Designing a minibinder against an enoyl-CoA hydratase

The target was an enoyl-CoA hydratase from Erythrobacteraceae, or possibly one domain of it. The site was built from loops and short helical stretches, with a mix of hydrophobic, aromatic and charged residues.

Target sequence: MITHSTLDGAHVLTMDDGKVNALNKEKLDALVDALAECAQDQAPVAIRGRKGIFSAGFDLKGFAAGPETATAQLQAGKDAILAILRHPAPVITLCEGHAYPMGAFLMLAADKAIGTEGEFVCGMNESAIGMALPIYPMILGAARLSPHGRKAVATSEMFAPHAAREVGYFDKVVAPEAVEATLSVELAHMKGLNPGAFNANKVAMNRTLIDQIEASPLPDFG

Starting sequence of the 64-residue minibinder: MSILDKRVISNYVKSLLQILLSSSEDSDISVDDVLDEFDDLLDDEEMENLKDIAEDYIKERKEK

Backbone model:
Amino acid sequence: MITHSTLDGAHVLTMDDGKVNALNKEKLDALVDALAECAQDQAPVAIRGRKGIFSAGFDLKGFAAGPETATAQLQAGKDAILAILRHPAPVITLCEGHAYPMGAFLMLAADKAIGTEGEFVCGMNESAIGMALPIYPMILGAARLSPHGRKAVATSEMFAPHAAREVGYFDKVVAPEAVEATLSVELAHMKGLNPGAFNANKVAMNRTLIDQIEASPLPDFG
Amino acid sequence: MSILDKRVISNYVKSLLQILLSSSEDSDISVDDVLDEFDDLLDDEEMENLKDIAEDYIKERKEK
Repeated sequence: MITHSTLDGAHVLTMDDGKVNALNKEKLDALVDALAECAQDQAPVAIRGRKGIFSAGFDLKGFAAGPETATAQLQAGKDAILAILRHPAPVITLCEGHAYPMGAFLMLAADKAIGTEGEFVCGMNESAIGMALPIYPMILGAARLSPHGRKAVATSEMFAPHAAREVGYFDKVVAPEAVEATLSVELAHMKGLNPGAFNANKVAMNRTLIDQIEASPLPDFG
Repeated sequence: MSILDKRVISNYVKSLLQILLSSSEDSDISVDDVLDEFDDLLDDEEMENLKDIAEDYIKERKEK
């Protein structure tokens, strides 16, 4: 479930399914739709998860349900990443807990990713669980992660918050008690940017990344 | 056709349990909350084994 609230004239989208925020096609499409609704004005958007968990990643039931459902779920993930990269206003992710691969992809797509201190990890663990990644998160990781972070994709090295900042999953890490003040400050900064100039510069900077992701194939399950 | 076999699902759940239980002092997420997401994908024997693993991990954590 995604809820929409406002904070000082900015949009806040909260992912909270009452459990682990496993992301299936329905939830990813709802995120894309919520972003599209936020784009009707030019205010910044923050995307949040739950305290303790941002997202457990893709819903494994979607992959177990057969090749058509698996393909649709991977496409929905790709569409959510593209929606964030194309969003005409600033998009911030705020991560207060574990972020498994699809959750990590959302953070890498954002214009700024904020994490809290805490006993959690984020990253891409597909090798450890026996899954191959689709191509589009590899393209995203190649663009947004340090050399160490990129090598960690194949080895399933997961990163605690400060290490996650070092390798590029977070741009900033703050104490848990500073989260609301930090979010308010970051959204105020983003709201102060010229909307047309921000959009033009973001699209220009992201053009090659968007083209590469859009052209990338999904796995052939049949 | 499933692109996931039973080992992939089991390894994923073990990894998630280990990570969540290492940080669960501030979390409302319980072992049952995690396992309920996967009960359609694993049989009763696998689910019981994962519960035993989670209980052992909780016990080891408390002894630290």

Every structure and outcome described here was a computed prediction, and none was measured at the bench. Each design was made from, and compared with, the best sequence so far, called the template. The first template was the starting sequence, which could not be placed reliably on the target.

The first design changed I to M at position 9, I to P at position 19 and L to I at position 20, and predicted binding was unchanged. All three lay in the binder's first helix, where proline would normally be disruptive, but neither sequence docked convincingly enough to interpret. The template was kept.

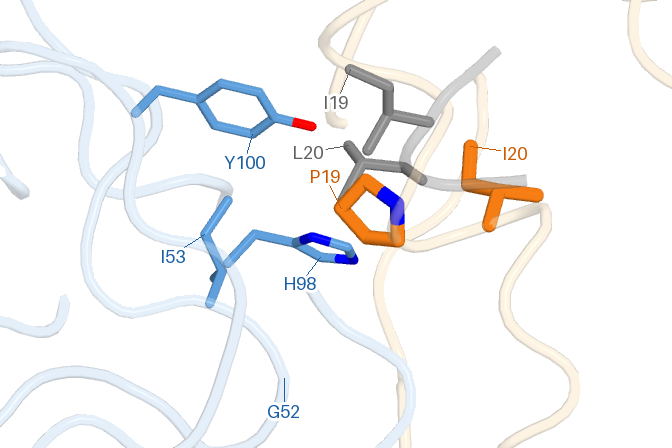
I to P at position 19 and L to I at position 20 near target I53, H98 and Y100, with old side chains gray, new ones orange and target residues blue. Throughout, dashed lines are the polar contacts of just the one model drawn; a bond that most other predictions lack is treated as absent in the text.

Substituting L to V at position 4, L to R at position 16, I to V at position 19 and L to F at position 41 reduced predicted binding. The binder's placement remained uncertain, so contacts could not explain the drop, and the substitutions were discarded.

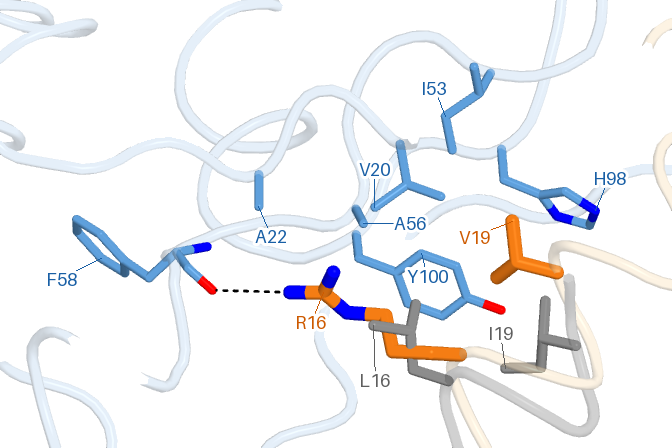
I to V at position 19 and L to R at position 16 near target V20, A56 and Y100.

A design with M to G at position 1, I to V at position 3, I to Y at position 9 and L to I at position 41 outperformed the template in silico and replaced it. A defined interface now appeared. In the binder's N-terminal loop, G1 and V3 made backbone-to-backbone hydrogen bonds with target G66 and F63 respectively, and V3 nestled among target F63, G66, P67, A70 and F221. Binder Y9 lay against target L60 and hydrogen-bonded to the backbone of target F63 and A64, while binder loop residue I41 met target A64. Pairing with this exposed backbone probably helped fix the pose, although no substitution was tested alone.

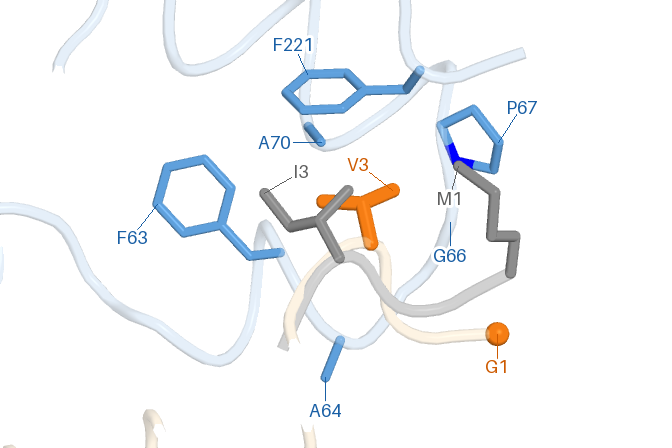
I to V at position 3 and M to G at position 1 near target F63, G66 and F221.

Changing I to M at position 19 left predicted binding about the same. Isoleucine had rested on target H98 and Y100, and the longer methionine also reached target I53 and A56. The extra reach brought no evident benefit, and isoleucine stayed.

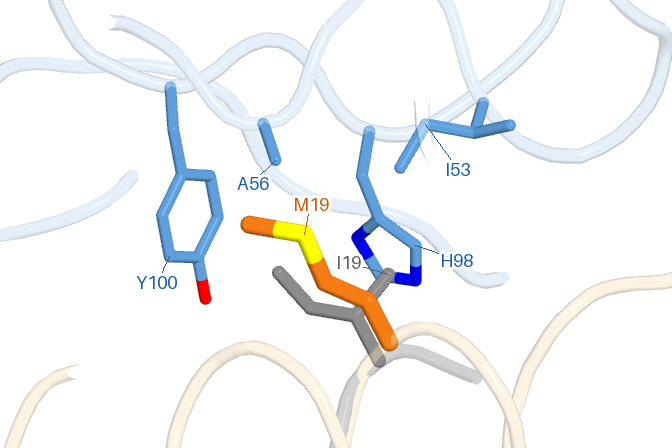
I to M at position 19 near target I53, A56, H98 and Y100.

With S to V at position 15, S to T at position 27 and E to D at position 37, predicted binding improved, and all three were carried forward. Binder S15 had only grazed target Y100, N125 and I129, whereas valine set a nonpolar surface against the Y100 ring. Binder T27, in a loop, came within reach of target R50. In the second helix, the shorter D37 kept the salt bridge to target K19 and added one to target K61. Better packing, better charge pairing or both may have contributed.

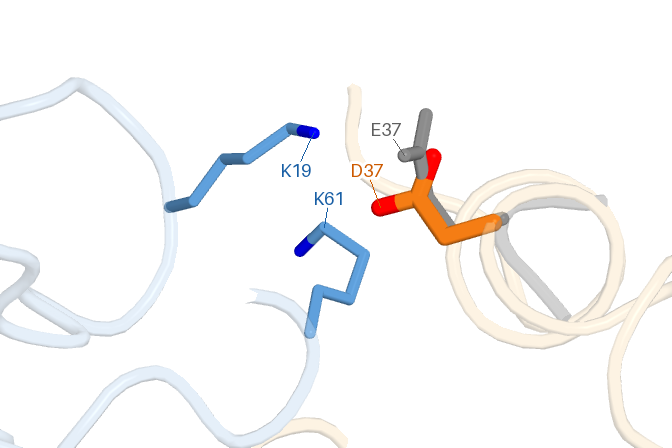
E to D at position 37 near target K19 and K61.

The combination of R to W at position 7, Y to S at position 12 and I to Q at position 29 was predicted to bind far more weakly and was dropped. Tryptophan, like arginine, only skimmed the target around I129. Serine lost tyrosine's hydrogen bond to the target F58 backbone, and glutamine gave up isoleucine's packing against target G18 and K19. Hydrogen bonds from binder G1 and S2 also disappeared, leaving several possible causes.

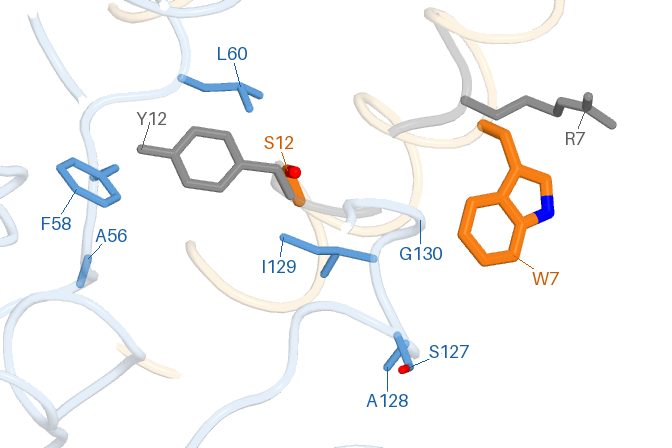
Y to S at position 12 and R to W at position 7 near target F58, L60 and I129.

For S to I at position 10, S to T at position 22 and D to Y at position 26, the predicted effect was positive, and this design became the template. Binder position 10 stayed clear of the target, and T22 preserved serine's hydrogen bond to target H98. Where aspartate had made no lasting contact, binder Y26 lay across target K51 and G52, plausibly extending the interface at the end of the first helix. Binder R61 also gained a salt bridge to target E119.

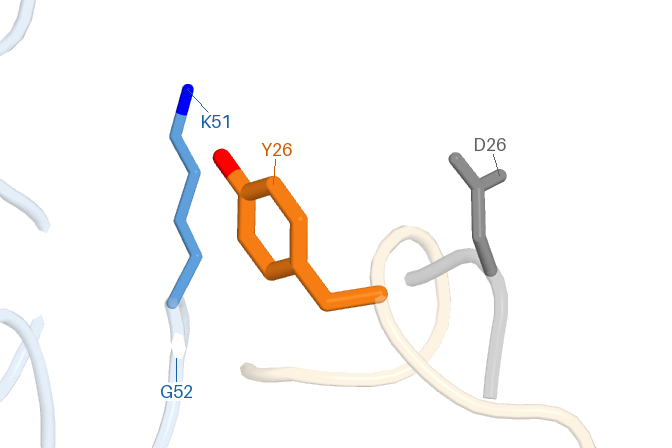
D to Y at position 26 near target K51 and G52.

A design carrying L to F at position 4, L to Q at position 16 and E to D at position 25 underperformed in silico and was set aside. Binder L4 had touched target L60, F63 and M131. Phenylalanine lost L60, and hydrogen bonds from binder G1 and S2 went too, suggesting that the ring displaced the N-terminal loop. Binder Q16 and D25 made only glancing contacts.

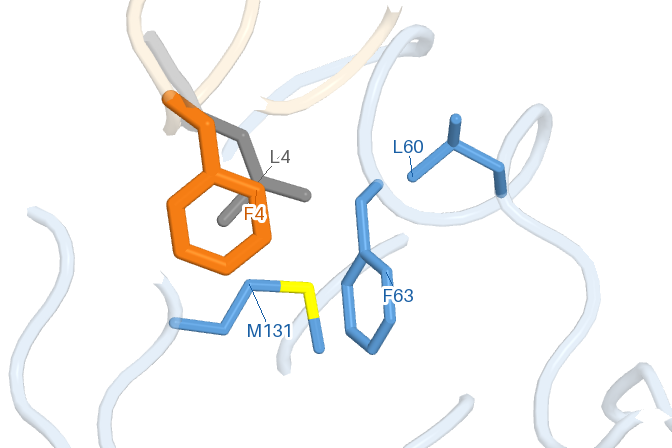
L to F at position 4 near target L60, F63 and M131.

Substituting G to R at position 1, Y to F at position 9 and I to M at position 19 gave what was expected to be a weaker binder, so the template stood. Arginine kept the backbone bond to target G66, and methionine traded target V20 for I53. Phenylalanine still met target L60 but, lacking a hydroxyl, lost the hydrogen bonds to the backbone of target L60, F63 and A64. This was a plausible cause, though binder T22 and R61 also lost their polar contacts.

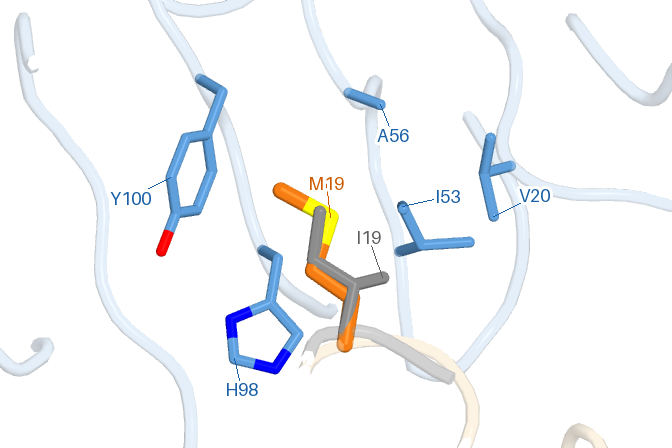
I to M at position 19 near target V20, I53, A56, H98 and Y100.

Together, L to F at position 4, Y to A at position 12 and I to M at position 19 reduced predicted binding, and none was retained. Binder F4 reached target F221 but again left target L60. Alanine could not make tyrosine's hydrogen bonds to the backbone of target F58 and L60, and methionine lost target V20. Their individual costs could not be separated.

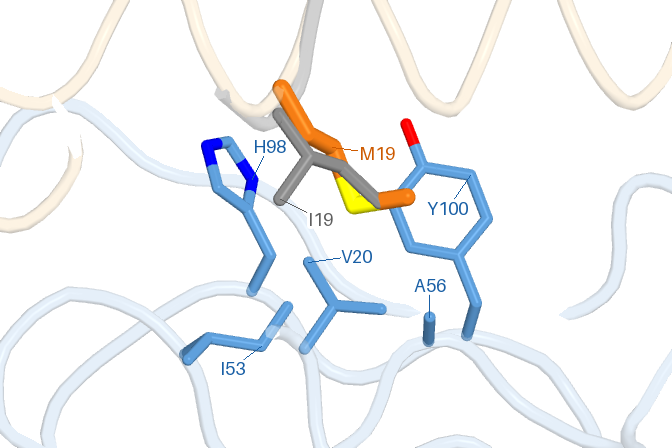
I to M at position 19 beside target V20, A56, H98 and Y100.

The design with L to M at position 4, Y to F at position 12 and V to I at position 15 underperformed by a wide margin in silico and was discarded. Methionine also failed to hold target L60, phenylalanine lost tyrosine's bonds to the target backbone, and isoleucine stayed on target Y100. Hydrogen bonds from binder S2 to target F63 and binder Y9 to target L60 vanished as well, so these conservative changes may together have shifted the fit.

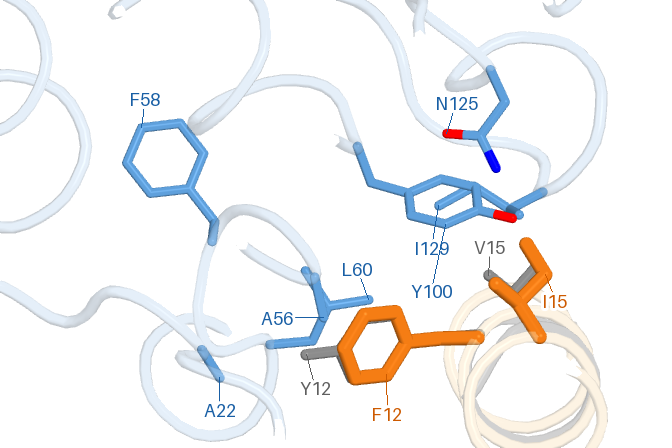
Y to F at position 12 and V to I at position 15 near target F58, L60 and Y100.

On its own, L to A at position 16 greatly reduced predicted binding, and leucine was kept. It had only brushed target V20 and A56, contacts that alanine lacked but that hardly explained so large an effect. Binder I19 also lost those two residues, and binder T22 lost its bond to target H98. Leucine may therefore have helped seat the first helix or support the binder's fold.

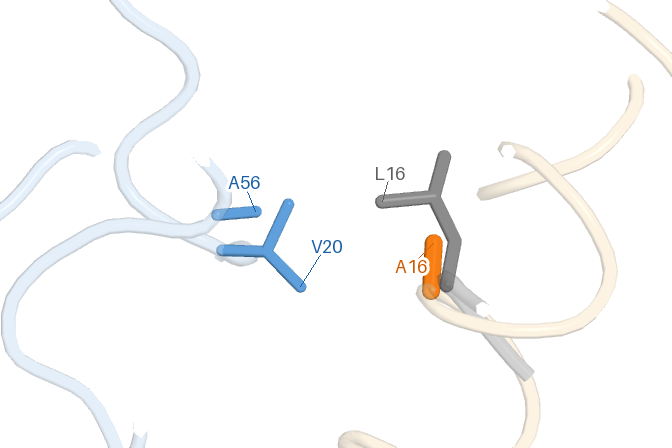
L to A at position 16 near target V20 and A56.

After a substitution of L to V at position 20, the binder was predicted to bind more tightly and became the template. Leucine had made no persistent contact. The valine lightly touched the target's own V20, which binder I19 ceased to contact. These small shifts did not account for the gain.

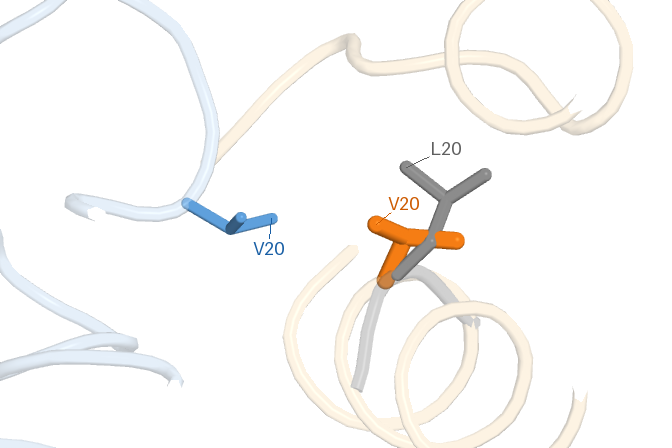
L to V at binder position 20 near target V20.

The predicted effect of Y to A at position 12, M to I at position 47 and R to F at position 61 was neutral, and the template stayed. Alanine still touched target L60 but lost the bonds to the target backbone. In the binder's third helix, position 47 remained off the interface and F61 lost the salt bridge to target E119. Neither those bonds nor that bridge appeared essential, although new contacts, from binder Y9 to target F63 and binder F38 to target L60, may have compensated.

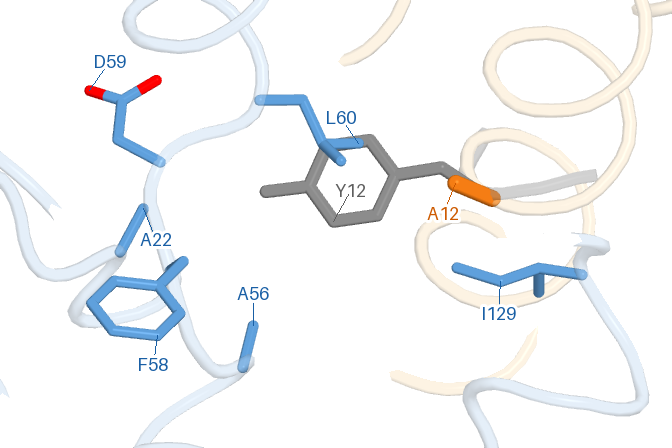
Y to A at position 12 near target F58, L60 and I129.

Changing Y to Q at position 9, V to F at position 15 and I to V at position 41 had a strongly negative predicted effect, and the design was dropped. Glutamine stayed against target L60 without reproducing tyrosine's bonds to the backbone of target L60 and A64. Phenylalanine reached target I129 as well as Y100, while binder V8 lost I129, possibly through crowding. Valine sat closer to target K61 and A64, which evidently did not make up the difference.

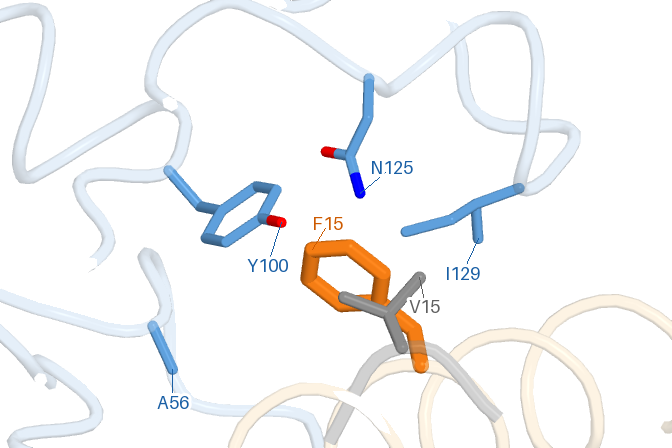
V to F at position 15 near target Y100 and I129.

A design combining G to F at position 1, V to L at position 8, Y to F at position 9 and Y to M at position 12 was expected to be a much weaker binder and was not adopted. Binder L8 added packing against target M131, F9 against target A64, and M12 against target F63 and I129. However, binder positions 1, 2, 9 and 12 all lost their hydrogen bonds to the target backbone, suggesting that added hydrophobic contact could not replace that network.

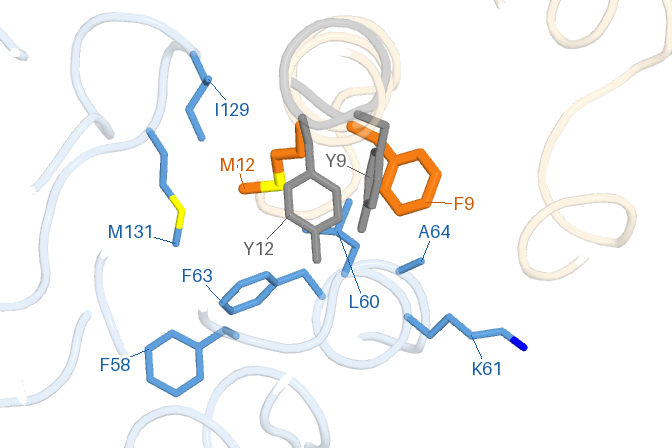
Y to M at position 12 and Y to F at position 9 near target F58, L60, F63 and A64.

The best design overall was the template formed by L to V at position 20. It differed from the start by carrying G1, V3, Y9, I10, V15, V20, T22, Y26, T27, D37 and I41. Its interface was modelled with confidence, and it far outperformed the starting sequence in silico.

Final sequence: GSVLDKRVYINYVKVLLQIVLTSSEYTDISVDDVLDDFDDILDDEEMENLKDIAEDYIKERKEK

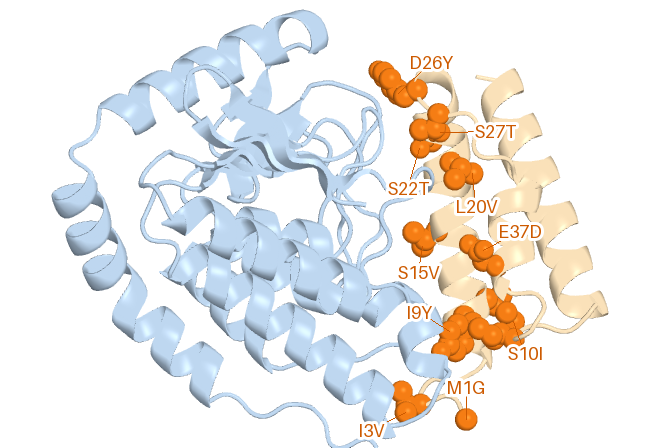
The final complex, with the target pale blue, the binder pale orange and side chains that differ from the start as orange spheres.

Overall, the predictions favored a binder that paired with the target's backbone from F58 to G66 and covered the hydrophobic side chains nearby. That meant glycine, serine, valine and leucine at binder positions 1 to 4, and tyrosine at position 9 for both its ring and its hydroxyl. Binder Y12 joined this network, though alanine was tolerated there in one combination. Further along, the favored binder had valine at 15 and isoleucine or methionine at 19 against target Y100, leucine at 16, valine at 20, a small hydroxyl side chain at 22 for target H98, tyrosine at 26 over target K51 and G52, and aspartate at 37 between target K19 and K61. The clearest thing to avoid was shrinking binder L16 to alanine. Every design that replaced binder L4 or Y9 also had reduced predicted binding, although those substitutions always came with others.